Scientist: The target is an anti-sigma factor antagonist from a Leptospiraceae bacterium: MVEFEHINHPTHTIIALKGEVDLYGVGDLKKELMKYIEENKDSINSLAIDMSQLKYMDSSGIALMANLQKKVKAQGGKFYLLAVNEDIMNVLRLSALDSFFNIHESADALP

The starting binder is an antibody Fv: VH: EVQLVESGGGLVQPGGSLRLSCAASGFTISDYYMDWVRQAPGKGLEWVADVNAERGGAIYNQRFKGRFTLSVDRSKNTLYLQMNSLRAEDTAVYYCARIAQTGSSFDYWGQGTLVTVSS VL: DIQMTQSPSSLSASVGDRVTITCKASQDISDDLAWYQQKPGKAPKLLIYSASSLQTGVPSRFSGSGSGTDFTLTISSLQPEDFATYYCQQYDDLPWTFGQGTKVEIK

Predicted structure:
């Protein structure tokens, strides 16, 4: 089961993910995140997904991240992944997407 | 090379059971979601079931609820479909397929195994 | 369940023709759409994923477009090996569903 929350930050919109993202739950997560992005499109200049509290993400979750990046870039924003652990980095490599994303260790490292 | 080989199809009477196998080679199935998709003669494609081959959780098309069971033997790199209480409308070619790592499409398919349910 | 409707159900075309097949989803599926080619007696083969991304090894005469509910597969110059049945598939929400197919025949 996956949950997310908005994290206060002065210059970036940060969404922290908790729990697990898999094929069976990713559809609901996508609907909620796409709704959030659309409802806040005038205020999102950059969006970062903080993965520090994720226990699991597979290729279905990575595909969602790619969709979010596409959505944010289409409205003129920037997209980032934060705190990608080695297990998730391995999923990125298997999906051939390891250089596709802007990855930083934390919100403090964002430009 | 990625290869999926289905087996276990054949002729079975209504109410009978079959177990299908899908032997995978060229990749480790526990890195993927693995699926069964069927096609009745002269008809289109119908999704049957999916399993996370690493974690063992499975989900089924509701049309087959309680009759079909999907399982994995990771040591043999093999996917199984146990089909019970078979009906004439279950007659189809059954394909094993792999969900792509770049999206949830099916990037590799086996050649299929024919199941015929007839008196 | 998301319904996928293809048009046309069949078509006849000559080698060299531009062929267009459409697929309509019953709800917004963003770009979570794949196209498959299937020849008689063979398994389906993935052509396009994410609505417009060409699968490795697929000839560049195949292209996909669309997002939301309306999608198109285009074959820019039909070749003899392209006579087959084509299926769209959504992978936005479970259960995964396919269109009914479009048969492309030589004429």
């Amino acid at each position: 089961m996956v949950e997310f929350e908005h994290i206060n930050h002065p210059t970036h919109t940060i969404i922290a993910l908790k729990g697990e993202v898999d094929l069976y739950g990713v559809g609901d997560l996508k609907k909620e995140l796409m709704k959030y992005i659309e409802e806040n499109k005038d205020s999102i200049n950059s969006l970062a997904i903080d993965m520090s509290q994720l226990k699991y993400m597979d290729s279905s979750g990575i595909a969602l991240m790619a969709n979010l990046q596409k959505k944010v870039k289409a409205q003129g924003g920037k997209f980032y992944l934060l705190a990608v652990n080695e297990d998730i980095m391995n999923v990125l490599r298997l999906s051939a997407l390891d250089s596709f994303f802007n990855i930083h260790e934390s919100a403090d490292a964002l430009p | 090379e990625v290869q999926l080989v289905e087996s276990g199809g054949g002729l079975v009477q209504p109410g009978g059971s079959l177990r299908l196998s899908c032997a995978a080679s060229g990749f480790t199935i526990s890195d993927y979601y693995m699926d069964w998709v069927r096609q009745a003669p002269g008809k289109g494609l119908e999704w049957v079931a999916d399993v996370n081959a690493e974690r063992g959780g499975a989900i089924y098309n509701q049309r087959f609820k309680g009759r079909f069971t999907l399982s994995v033997d990771r040591s043999k790199n093999t996917l199984y479909l146990q089909m019970n209480s078979l009906r004439a409308e279950d007659t189809a070619v059954y394909y094993c397929a792999r969900i792509a790592q770049t999206g949830s499409s099916f990037d590799y398919w086996g050649q299929g195994t024919l199941v015929t349910v007839s008196s | 369940d998301i319904q996928m409707t293809q048009s046309p159900s069949s078509l006849s075309a000559s080698v060299g023709d531009r062929v267009t097949i459409t697929c309509k989803a019953s709800q917004d599926i963003s770009d979570d759409l794949a196209w498959y080619q299937q020849k008689p007696g063979k398994a389906p083969k993935l052509l396009i994923y994410s609505a417009s991304s060409l699968q490795t090894g697929v000839p560049s005469r195949f292209s996909g477009s669309g997002s939301g509910t309306d999608f198109t597969l285009t074959i820019s110059s039909l070749q003899p090996e392209d006579f087959a049945t084509y299926y769209c598939q959504q992978y936005d929400d479970l259960p995964w569903t396919f269109g009914q197919g479009t048969k492309v025949e030589i004429k």

What does the site look like?

Colleague: Loop residues L23 and Y24 sit among E20, D22, Y56 and D58. Helices contribute K30, K31, M34, N67 and K70, along with S59, S60, A63, L94 and S95. Target residues go unprefixed, H: and L: mark the binder's heavy and light chains, and numbering is sequential along each chain. Every structure and binding effect here is a computed prediction, not a measurement.

Scientist: Take S to Y at position L:30 and W to F at L:96. The serine grazes K30, and the tryptophan rests on L23. Which way does predicted affinity move?

Colleague: Upward, making this mutant the incumbent, the design to beat. L:Y30 lies against K30 and M34, L:F96 still meets L23, and L:D32 gains a hydrogen bond to N67. The tyrosine probably helps by covering greasy surface beyond serine's reach, though neither swap is isolated.

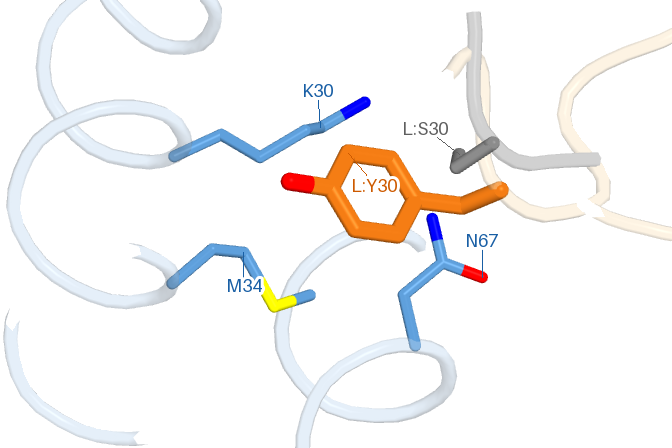
S to Y at L:30 near target K30, M34 and N67, with the old side chain gray, the new orange and target residues blue. Dashes in these pictures mark polar contacts in a single prediction; a bond that most other predictions lack is treated as absent in the text.

Scientist: Say we engineer Y to I at H:33, I to F at H:59 and Y to H at L:30. H:Y33 contacts L23, Y24 and D58, hydrogen-bonding to D58 and the L23 backbone. H:I59 touches Y24, and L:Y30 covers K30 and M34. Gain, loss or no real change?

Colleague: A large predicted loss, with no reliable binding geometry. Isoleucine cannot make the tyrosine's hydrogen bonds, which is one plausible cause.

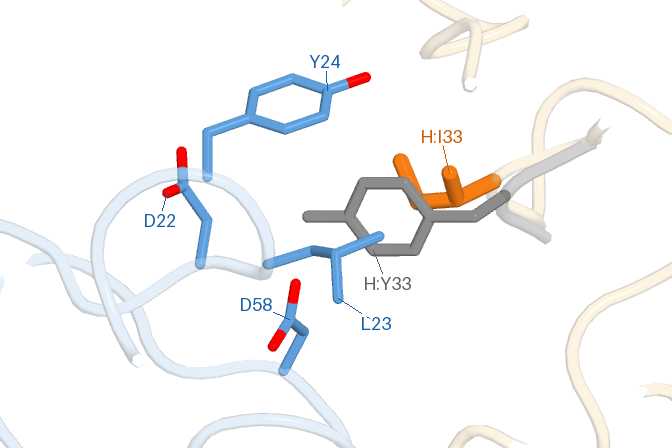
Y to I at H:33, laid onto the earlier pose, near target L23, Y24 and D58.

Scientist: Would Y to R at H:33, D to T at L:32 and F to Y at L:96 be preferred over the incumbent? Besides that tyrosine's contacts, this involves L:D32's bonds to K30 and N67 and L:F96's contact with L23.

Colleague: No, the incumbent is predicted to bind far better, and the mutant's placement is uncertain. Arginine might pair with D58 but seems a poor substitute for a ring against L23 and Y24. Threonine also lacks the charge to pair with K30.

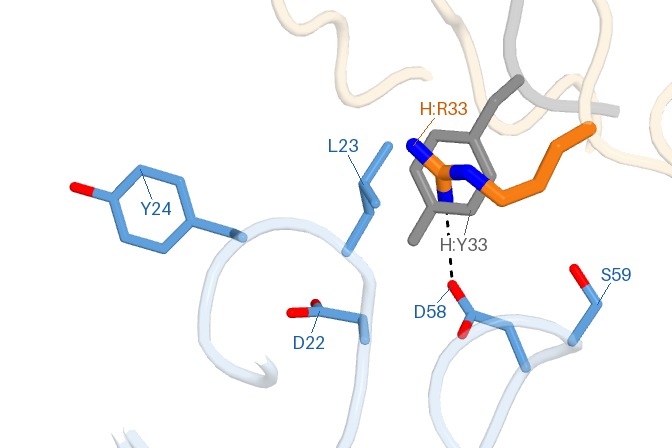
Y to R at H:33 near target L23, Y24 and D58.

Scientist: Do Y to F at H:33 and D to N at H:50 improve or worsen binding? Both original residues touch Y24, the aspartate with a hydrogen bond.

Colleague: They worsen predicted binding greatly, leaving no dependable pose. Shapes hardly change, so the missing hydroxyl or negative charge probably matters, or both.

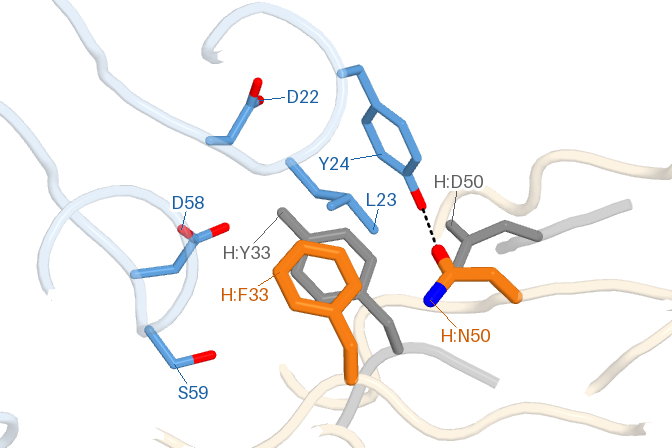
Y to F at H:33 and D to N at H:50 near target L23, Y24 and D58.

Scientist: Consider G to R at H:103, D to V at L:31 and D to T at L:93. The glycine skims S59 and A63, while the aspartates form salt bridges with K70 and K31, respectively. Where does affinity go?

Colleague: Down, in the prediction. The arginine only brushes A63, the valine N67 and the threonine K31. Losing two salt bridges probably outweighs the new contacts of H:Q101 and H:T102 with S59.

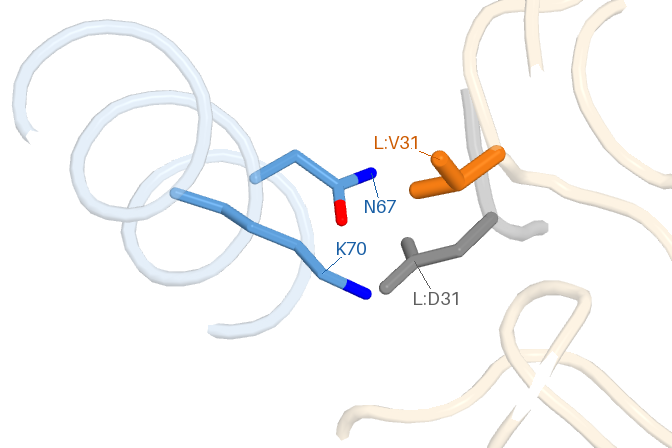
D to V at L:31 near target N67 and K70.

Scientist: Suppose we make T to D at H:102, D to E at L:32 and D to N at L:93. The threonine grazes S95, L:D32 engages K30 and N67, and L:D93 pairs with K31. Gain or loss?

Colleague: A predicted loss. L:E32 preserves both interactions, and H:D102 makes only glancing contacts. Neutral L:N93 gives up K31, again suggesting that charge is useful there.

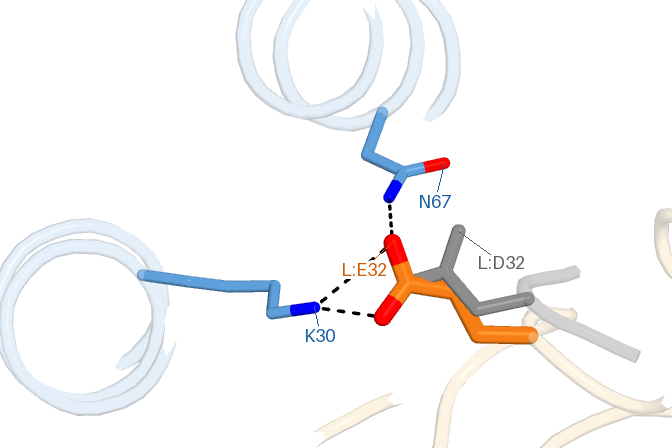
D to E at L:32 near target K30 and N67.

Scientist: Would D to Q at H:50, N to Y at H:52 and D to H at L:93 beat the incumbent? Both heavy-chain residues hydrogen-bond with Y24, and L:D93 pairs with K31.

Colleague: No, predicted binding is much weaker, with no trustworthy pose. Larger side chains may crowd Y24, and another acid facing a lysine is removed.

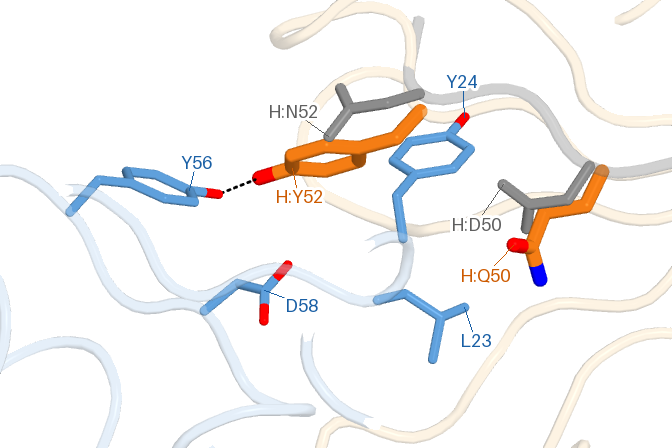
D to Q at H:50 and N to Y at H:52 near target Y24 and Y56.

Scientist: Can you tell me whether D to Y at H:50, G to K at H:57 and I to W at H:99 help or hurt? The aspartate and the glycine's backbone hydrogen-bond to Y24, and the isoleucine brushes L23.

Colleague: They hurt predicted binding badly, despite new contacts. Both rings meet L23, H:Y50 bonds to Y24's backbone, and H:K57 pairs with D22. But both original bonds to Y24 disappear, and H:Y33 no longer packs against it. The added bulk probably disrupts Y24's fit.

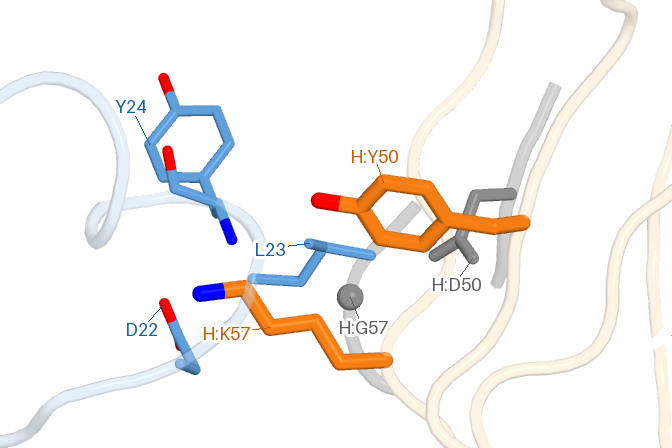
D to Y at H:50 and G to K at H:57 near target D22, L23 and Y24.

Scientist: Take G to V at H:57, whose backbone holds Y24, and Y to P at L:30, which covers K30 and M34. Which direction does affinity take?

Colleague: Downward, as modelled. The valine keeps the backbone bond and adds packing against Y24. Proline hardly reaches K30 and loses M34, making it the likelier culprit.

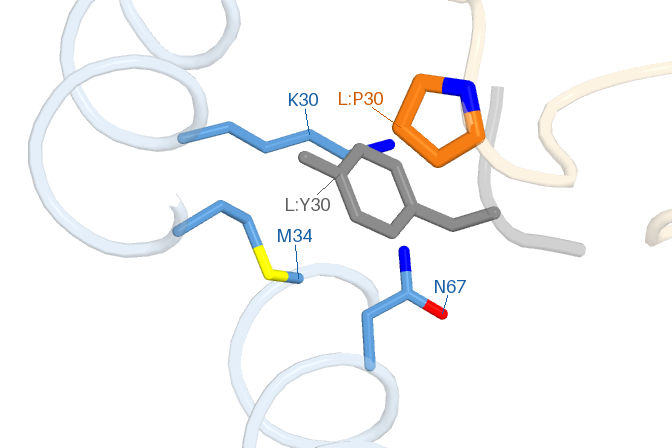
Y to P at L:30 near target K30, M34 and N67.

Scientist: Say we introduce R to Y at H:55, D to S at L:92 and L to I at L:94. The arginine pairs with E20 and leans on Y56, the aspartate pairs with K30, and the leucine touches Y24. Gain or loss?

Colleague: A large predicted loss, without a credible pose. Removing two salt bridges could explain it, though the altered branching beside Y24 may contribute.

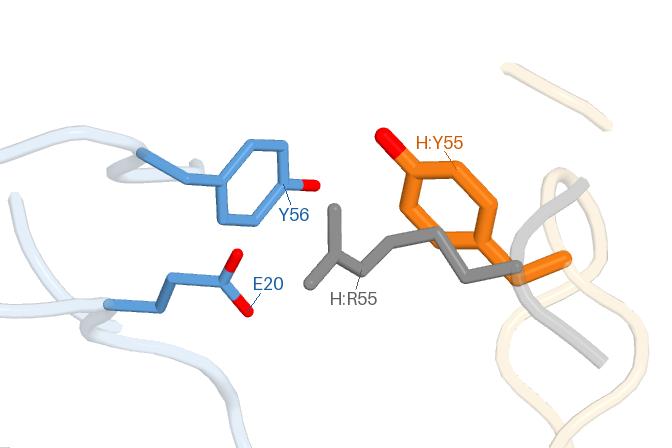
R to Y at H:55 near target E20 and Y56.

Scientist: Is Y to F at H:33 with Y to D at L:30 preferable to the incumbent? The first tyrosine bonds to L23 and D58, and the second covers K30 and M34.

Colleague: No, it is predicted to be far worse, and its position is unresolved. H:D50 is intact this time, which adds suspicion to the missing H:33 hydroxyl, but losing the L:30 ring confounds the comparison.

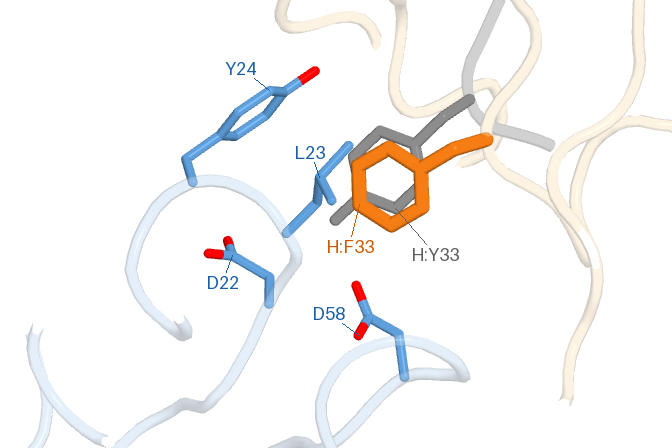
Y to F at H:33 near target L23, Y24 and D58.

Scientist: Do A to S at H:58, I to Y at H:59 and S to R at H:104 improve or worsen binding? The alanine grazes Y24, the isoleucine rests against it, and the serine skims L23 and S60.

Colleague: They improve predicted binding, and all three enter the incumbent. H:S58 stays peripheral, H:Y59 maintains packing with Y24, and H:N52 now packs there too. H:R104 reaches S59 and S60, hydrogen-bonding to S59. Its length may help, as may a snugger fit around Y24.

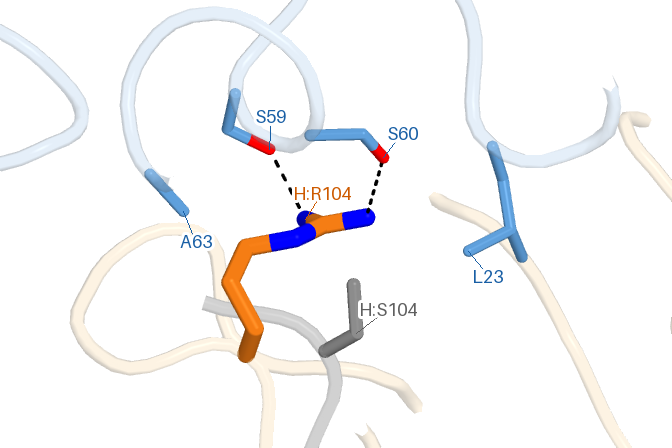
S to R at H:104 near target S59 and S60.

Scientist: Consider T to A at H:102, G to I at H:103 and S to G at H:105. The threonine touches S95 and bonds to the backbone of target L94, while the others lack steady contacts. Which way does affinity move?

Colleague: Upward in the prediction, so this mutant becomes the incumbent. H:A102's backbone bonds to S59, H:I103 lies across S59, S60 and A63, and H:G105 makes no lasting contact. Those small target residues plausibly leave room for a hydrophobic side chain, although the credit cannot be divided among the swaps.

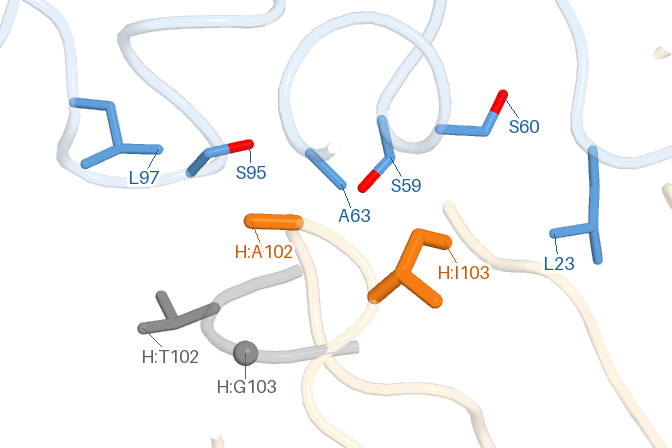
T to A at H:102 and G to I at H:103 near target S59, S60 and A63, with the old binder laid onto the new pose.

Scientist: Suppose we make V to M at H:51, I to T at H:103 and D to G at L:92. The valine grazes Y24, the isoleucine covers S59, S60 and A63, and the aspartate holds K30 by both backbone and side chain. Gain or loss?

Colleague: A large predicted loss. Methionine still only grazes Y24, threonine has no steady contact, and glycine retains just the backbone bond. Lost packing and a lost salt bridge probably compound each other.

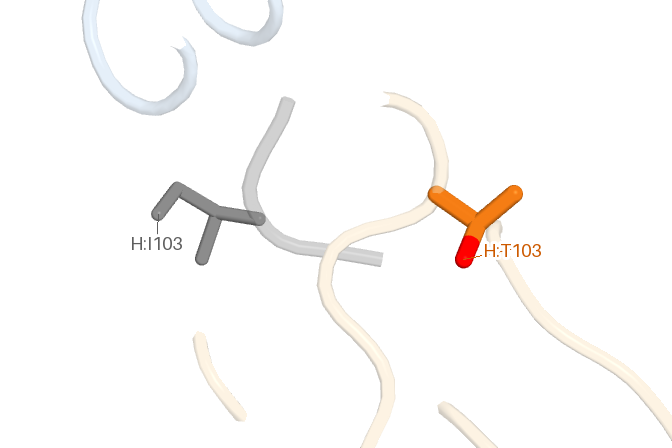
I to T at H:103, with the old binder laid onto the new pose.

Scientist: Would R to Y at H:104 and Y to V at L:30 be preferred? The arginine now only brushes S95 and L97, while the tyrosine covers K30 and M34.

Colleague: No, the incumbent is predicted to bind better. H:Y104 packs against and hydrogen-bonds with S59 and S60, but L:V30 trades K30 and M34 for N67, and H:Y33 loses its packing with D58. Those losses may outweigh the gains.

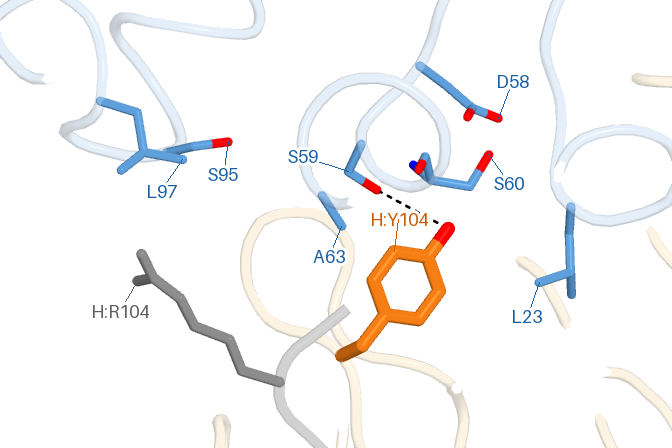
R to Y at H:104 near target S59, S60, S95 and L97.

Scientist: Which design is best overall?

Colleague: The incumbent, with a confidently modelled interface and far better predicted binding than the start. It carries L:Y30, L:F96, H:S58, H:Y59, H:A102, H:I103, H:R104 and H:G105: VH: EVQLVESGGGLVQPGGSLRLSCAASGFTISDYYMDWVRQAPGKGLEWVADVNAERGGSYYNQRFKGRFTLSVDRSKNTLYLQMNSLRAEDTAVYYCARIAQAIRGFDYWGQGTLVTVSS VL: DIQMTQSPSSLSASVGDRVTITCKASQDIYDDLAWYQQKPGKAPKLLIYSASSLQTGVPSRFSGSGSGTDFTLTISSLQPEDFATYYCQQYDDLPFTFGQGTKVEIK

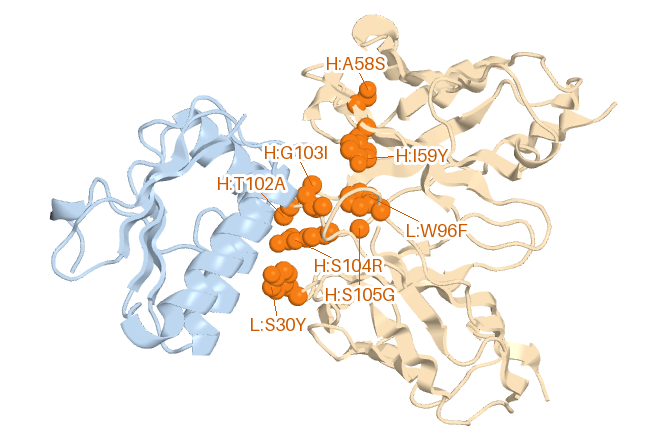
The final complex, with the target pale blue, the binder pale orange and side chains that differ from the start as orange spheres.

Scientist: What does this target want from a binder?

Colleague: The predictions favor a close fit around L23 and Y24: tyrosine at H:33, aspartate at H:50, compact residues at H:52 and H:57, and ring or hydrophobic packing from H:59, L:94 and L:96. They favor aspartates at L:31, L:32, L:92 and L:93 facing the lysines, and arginine at H:55 facing E20. Tyrosine at L:30 suits K30 and M34, and isoleucine at H:103 suits the patch around A63.

They disfavor removing H:Y33's hydroxyl, crowding H:50, neutralizing those salt bridges, or shrinking L:Y30 or H:I103. Because every mutant combines swaps, each of these preferences remains an inference.